# Editing a nanobody against a plant RING-type E3 ubiquitin transferase

Target sequence (possibly a single domain of this Pentapetalae protein): MSPIVGSKQAEQLKQDGNSYFQKNRFGAAIDAYTEAITLCPNVPIYWTNRALCHRKRNDWQRVEEDCRKAIQLDHNSVKAHYYLGLALLQKEQYAEGVRELEKVSHCLLHMFKYLSGKWQLSIHQIGT

Starting nanobody (VHH): EVQLVESGGGLVQAGGSLRLSCVASGIGAHLNFMAWYRQPPGNERDWVATIALSRTVYADSVKGRFTVSRDNAKNTLYLQMNSLEPEDTATYYCWDILDNIWGQGTLVTVSS

Structure prediction before any mutation:
Amino acid sequence: MSPIVGSKQAEQLKQDGNSYFQKNRFGAAIDAYTEAITLCPNVPIYWTNRALCHRKRNDWQRVEEDCRKAIQLDHNSVKAHYYLGLALLQKEQYAEGVRELEKVSHCLLHMFKYLSGKWQLSIHQIGT
Amino acid sequence: EVQLVESGGGLVQAGGSLRLSCVASGIGAHLNFMAWYRQPPGNERDWVATIALSRTVYADSVKGRFTVSRDNAKNTLYLQMNSLEPEDTATYYCWDILDNIWGQGTLVTVSS
Repeated sequence: MSPIVGSKQAEQLKQDGNSYFQKNRFGAAIDAYTEAITLCPNVPIYWTNRALCHRKRNDWQRVEEDCRKAIQLDHNSVKAHYYLGLALLQKEQYAEGVRELEKVSHCLLHMFKYLSGKWQLSIHQIGT
Repeated sequence: EVQLVESGGGLVQAGGSLRLSCVASGIGAHLNFMAWYRQPPGNERDWVATIALSRTVYADSVKGRFTVSRDNAKNTLYLQMNSLEPEDTATYYCWDILDNIWGQGTLVTVSS
């Protein structure tokens, strides 16, 4: 399968996952995002989308795992740091959790300062 | 599901003060990453202020006059508005930035 055909299939699977997510079918959404990851493992948003599904199911261990992978791929992912921070707090790893949330705070305040509220956060791409 | 409800709006004379409240409710509600926006009549929503953990930033038009604070025990975000001007007339909204949840708004009218 060519990289262009595989990438197009992975994006369709992400869109399928988004549709399942909107219908609160988080298991089906996870399966769709997992297939997208299998085809294109280096796309950070596939991992953060799956992490959000795990968050909806209170599976904090899986949230942590997917967020850490997303951060490896994109260290500036606001959503990945946010979900990781929340997961770490739920796992009672408070110091690291707070540190992750401080990264989110710094990023958001910088965006609002320079964009004067015309800010658009890519974190809302999944439709939450 | 988290819900946000604003209150405290009303009619006030120029130079006056008003405190708005935004109560967050529901499982998992927190006020760590919140913003205030306002929509003047017939205009787009404009950013007013953001609080992120312990830090705040304000739009230039409200600096020195408006203050954001929160009471985590009550899950309530506040906007203290002092030295109000007619240009502050708007519907004021609170926004949970990262979970993308908006309140329904509270109207503030500042008369001359």

The site is mostly helical. The binder's CDR1 and CDR3 meet around target Y82 and L108, CDR2 lies along target L101 to L109, and framework residues cover target F112. Numbering is sequential along each chain, not by an antibody scheme. Both chains have an R55, so I always say which I mean.

Nothing here was tested at the bench: all structures and effects on binding are computed. Every edit is on the binder, and each design is compared with the template, meaning the best design so far.

## Design 1: R55V and D99A

This is a far poorer predicted binder. In the template, binder R55 in CDR2 pairs with target E102 and touches L109, while D99 in CDR3 pairs with target R55 and hydrogen-bonds to Y82. Valine and alanine can form neither salt bridge, a plausible cause, though the new pose is too uncertain to interpret.

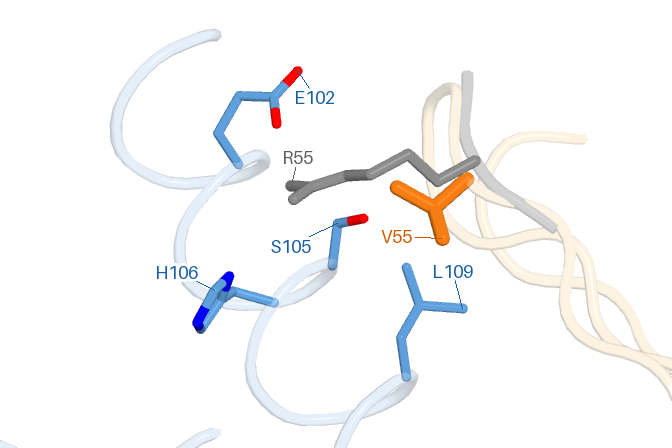
R55V with the variant overlaid on the template's pose, showing the old side chain in gray, the new in orange, and target E102, S105, H106 and L109 in blue. Throughout, dashed lines are the polar contacts of just the one model drawn; the text follows the consensus of the predictions, so the two can differ.

## Design 2: F33L and L98Y

Predicted affinity decreases sharply. F33 in CDR1 normally lies against target Y82, L101, V104, S105 and L108, with L98 in CDR3 sharing Y82 and L108. Removing one ring and adding another may spoil that fit, but no reliable pose emerges to show how.

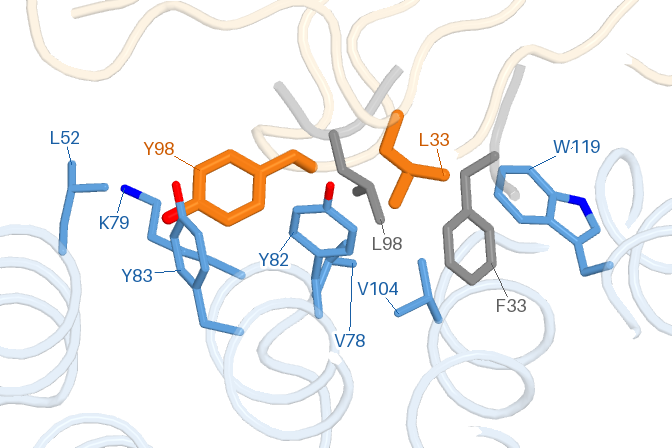
F33L and L98Y near target V78, K79, Y82 and V104.

## Design 3: N100Q

The modelled interaction gets much weaker. N100 in CDR3 rests against target H124. With glutamine, the nanobody docks differently and Q100 only grazes target N76, V78 and M111. The contacts don't explain why one extra methylene changes so much.

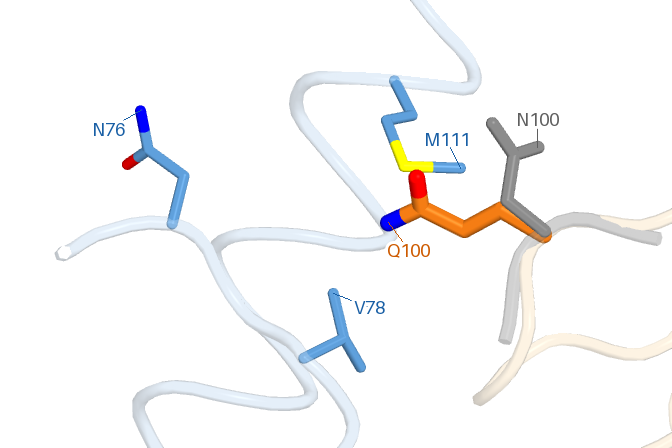
N100Q near target N76, V78 and M111, with the template overlaid on the new pose.

## Design 4: H30S and N100Q

This pair scores below the template. H30 in CDR1 had been touching and hydrogen-bonding to target Y82. The pose changes again, and neither S30 nor Q100 keeps a consistent contact. Since N100Q does worse alone, the loss can't be pinned on serine.

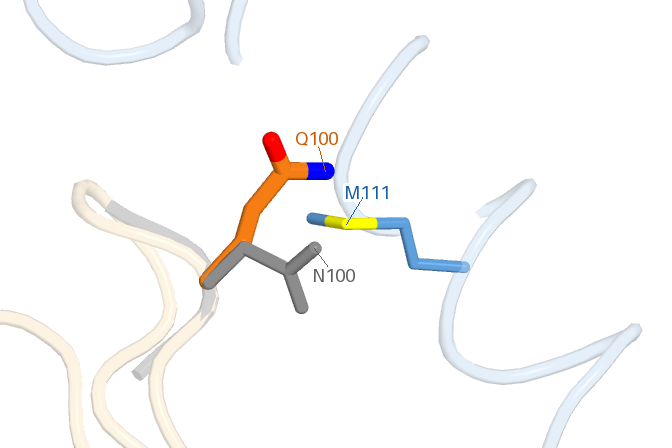
N100Q beside target M111, with the template overlaid on the new pose.

## Design 5: F33D and L98F

Here the result is a much poorer predicted binder, with no trustworthy pose. Aspartate brings a charge to where F33 meets target L101, V104 and L108, and burying it would probably be costly. Phenylalanine may also fit badly where L98 meets target Y82, but the two effects can't be separated.

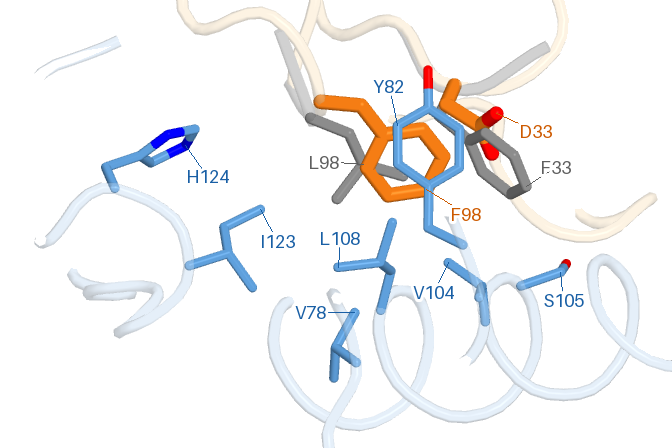
F33D and L98F among target Y82, V104 and L108, with the variant overlaid on the template's pose.

## Design 6: D99E

Predicted affinity increases. Glutamate keeps the salt bridge to target R55 and the hydrogen bond to Y82, and now also packs against that tyrosine. The longer side chain may help here, although framework Y37 loses its hydrogen bond to the target's G117 backbone. This becomes the template.

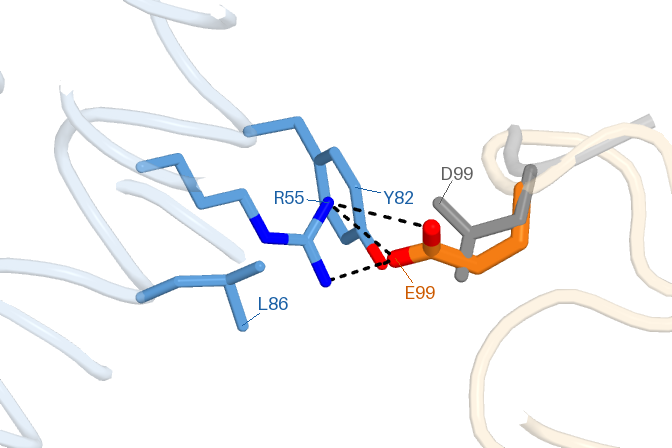
D99E with target R55, Y82 and L86.

## Design 7: H30N and N32Y

The modelled interaction gets stronger. In the current template, neither CDR1 residue holds a steady contact. Now N30 hydrogen-bonds to target Y82, and Y32 covers target L86, L89 and L101, a hydrophobic patch that should suit a ring better than a small amide. Binder L98 also gains target V104, while E99 stops packing against Y82. Both edits carry forward, with the credit undivided.

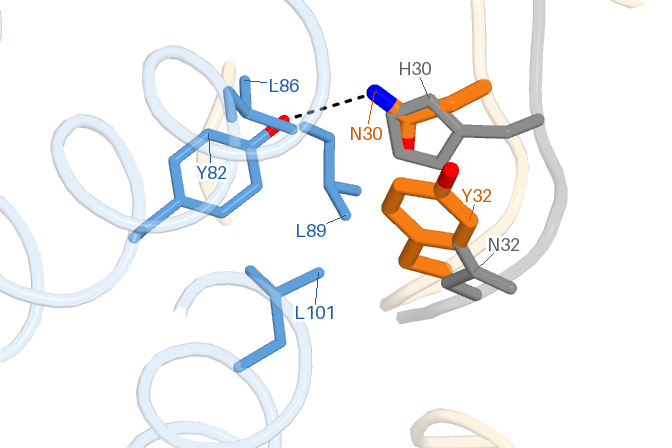
H30N and N32Y with target Y82, L86, L89 and L101.

## Design 8: Y32L and A52I

This design scores far below the template. L32 only brushes target L86 and L101. In CDR2, I52 adds target L108 and F112 to alanine's contacts with S105 and L109, but loses the backbone hydrogen bond to S105. Binder I97 and L98 also lose target L108 and V104, respectively, so the added bulk may be displacing CDR3.

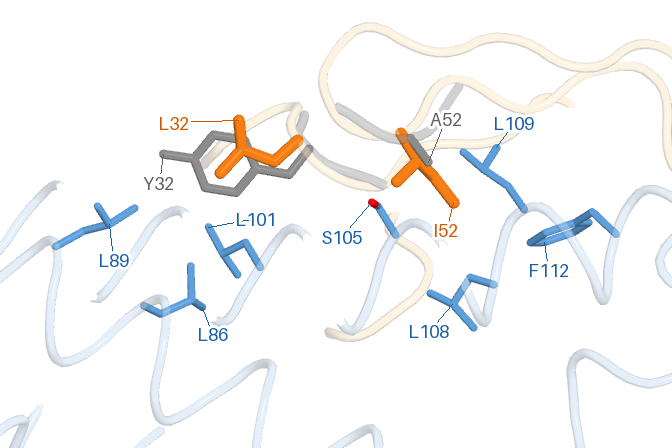
Y32L and A52I with target L86, L89, L101, S105, L108, L109 and F112.

## Design 9: F33I and W95Y

A large decrease in predicted affinity follows. I33 keeps target Y82 and V104 but loses L101, S105 and L108. In CDR3, Y95 scarcely reaches target L121 and H124, where tryptophan had packed. Binder Y37, I97 and L98 lose contacts too, though T50 gains target L109. The smaller side chains seem to leave the interface underfilled.

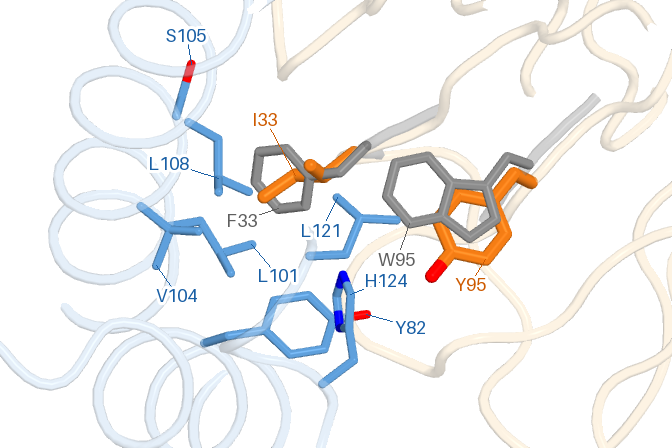
F33I and W95Y with target Y82, L101, V104, L108, L121 and H124.

## Design 10: L98M and E99D

This is a better predicted binder. M98 keeps leucine's contacts with target Y82, V104 and L108 and extends to V78 and K79, as a longer, flexible side chain can. D99, the starting residue, keeps the salt bridge to target R55 and both hydrogen-bonds to and packs against Y82. Methionine's reach is a plausible explanation, but it isn't tested alone. Both edits enter the template.

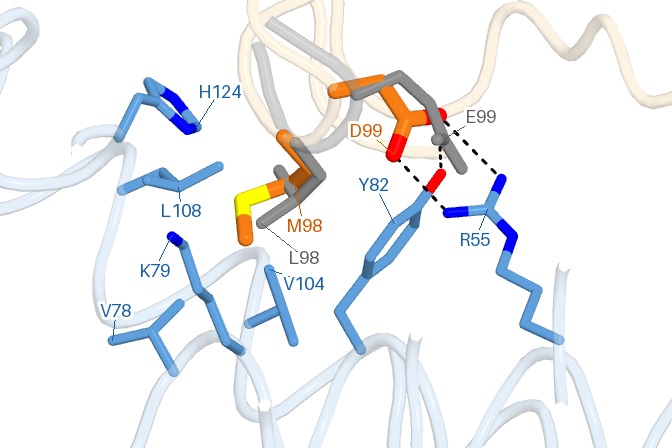
L98M and E99D with target R55, V78, K79, Y82, V104 and L108.

## Design 11: Y32S and F33Y

With these edits, the modelled interaction gets weaker. S32 has no lasting contact with the three target leucines that tyrosine covered. Y33 keeps most of phenylalanine's packing, but trades its packing against target L101 for a hydrogen bond to that residue's backbone. Uncovering the leucines may account for the loss, so tyrosine at 33 remains an open question.

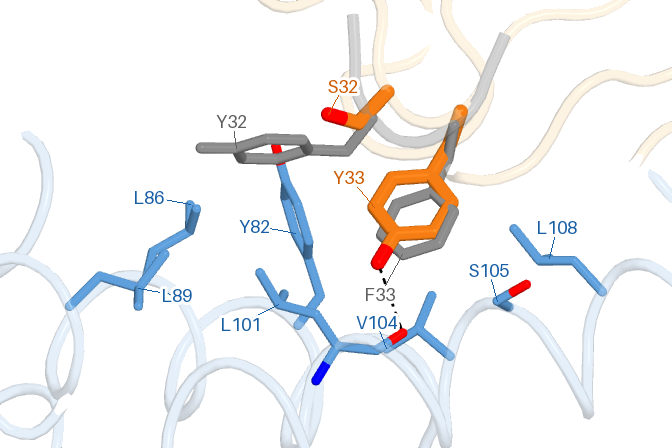
Y32S and F33Y with target Y82, L86, L89, L101, V104 and L108.

## Design 12: Y32Q

Predicted affinity decreases. Glutamine gives up target L86 and L89 and makes only glancing contact with L101. This single edit shows that Y32 contributes in the model, probably because its broad ring spans all three leucines.

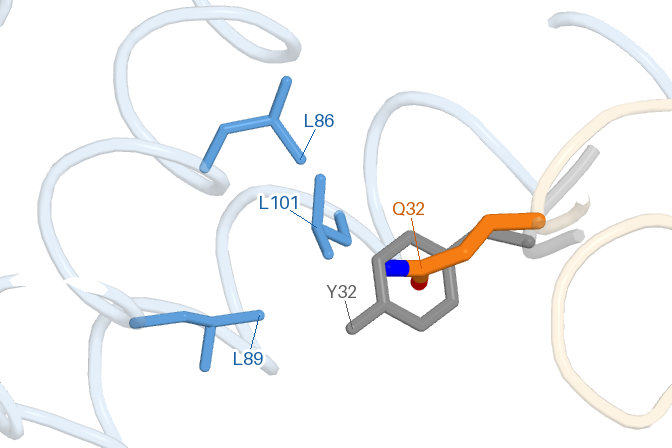
Y32Q facing target L86, L89 and L101.

## Design 13: F33W and D99F

The pair scores far below the template and has no dependable pose. Tryptophan may be too large for F33's place between target Y82 and the L101 to L108 stretch. Phenylalanine at 99 can make neither the salt bridge to target R55 nor the hydrogen bond to Y82. Either edit could be responsible.

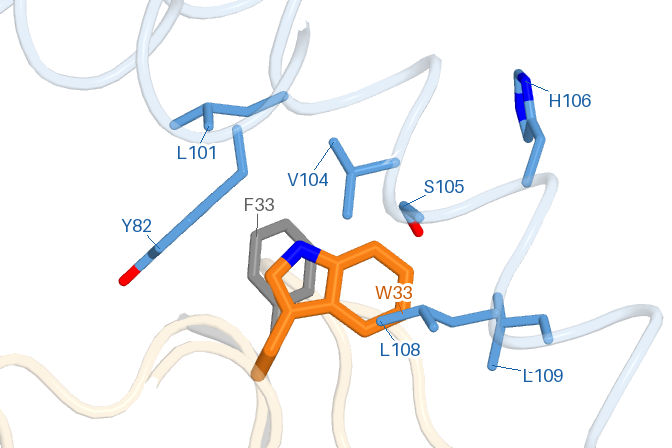
F33W among target Y82, L101, V104 and L108, with the variant overlaid on the template's pose.

## Design 14: Y32P and A35Y

These CDR1 edits give a far poorer predicted binder. P32 touches target Y82, L86 and L101 but misses L89, and N30 loses its hydrogen bond to Y82. Y35 packs against target F112, which alanine hardly reached, yet framework Y37 loses F112 and W47 loses target S116. Proline may distort the loop, and tyrosine may crowd its neighbors.

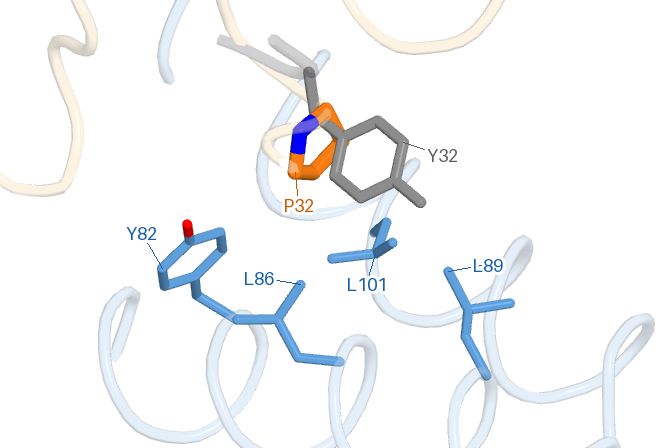
Y32P with target Y82, L86, L89 and L101.

## Design 15: M98S

The modelled interaction gets far weaker, and the pose becomes uncertain. Methionine lies against target V78, K79, Y82, V104 and L108. Serine is presumably too short and polar for that space, which suggests position 98 needs substantial nonpolar surface.

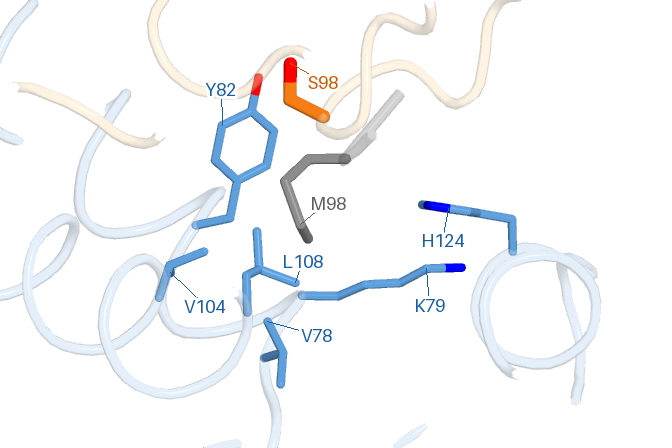
M98S among target V78, K79, Y82, V104 and L108, with the variant overlaid on the template's pose.

## Design 16: G28D

Predicted affinity is essentially unchanged. Glycine in CDR1 only skims target R55, whereas aspartate packs against it and forms a salt bridge. The new contacts don't explain the flat result, though that arginine already pairs with binder D99 and may gain little from a second acid. The template stays as it is.

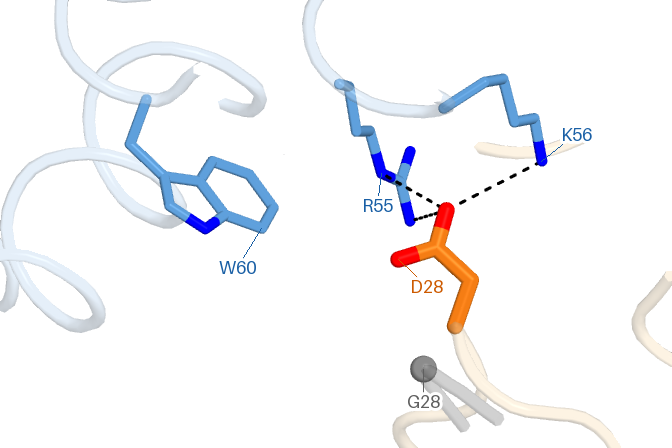
G28D near target R55, K56 and W60.

## What this target wants

The best overall is design 10, which differs from the start by H30N, N32Y and L98M. It is a far better predicted binder than the starting nanobody, and its interface is modelled with confidence.

Final sequence: EVQLVESGGGLVQAGGSLRLSCVASGIGANLYFMAWYRQPPGNERDWVATIALSRTVYADSVKGRFTVSRDNAKNTLYLQMNSLEPEDTATYYCWDIMDNIWGQGTLVTVSS

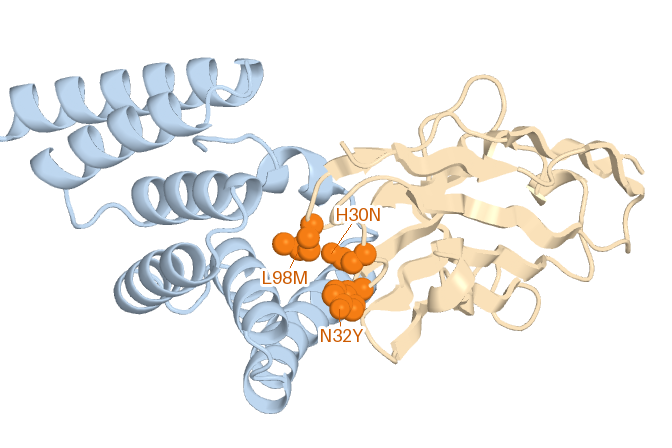
The final complex, with the target in pale blue, the binder in pale orange and the side chains changed from the start as orange spheres.

The predictions favor well-fitted hydrophobic side chains around target Y82. Tyrosine at binder 32 covers target L86, L89 and L101, phenylalanine at 33 lies along target L101 to L108, and methionine at 98 reaches from target V78 to L108. Binder Y37, W47, T50, W95 and I97 surround target F112.

For polar contacts, they favor an acid at binder 99, aspartate or glutamate, facing target R55 and Y82, with binder N30 also hydrogen-bonding to Y82. Small A52 keeps its backbone bond to target S105, and N100 stays against target H124. Binder R55 still touches target L109, but its salt bridge to E102 is absent from the final model.

The clearest things to avoid are glutamine at binder 32 or 100 and serine at 98, each of which lowers predicted affinity alone. Replacing F33, removing the charge at 99, putting a ring at 98 and adding bulk at 35 or 52 also look unfavorable, but that evidence comes only from paired edits.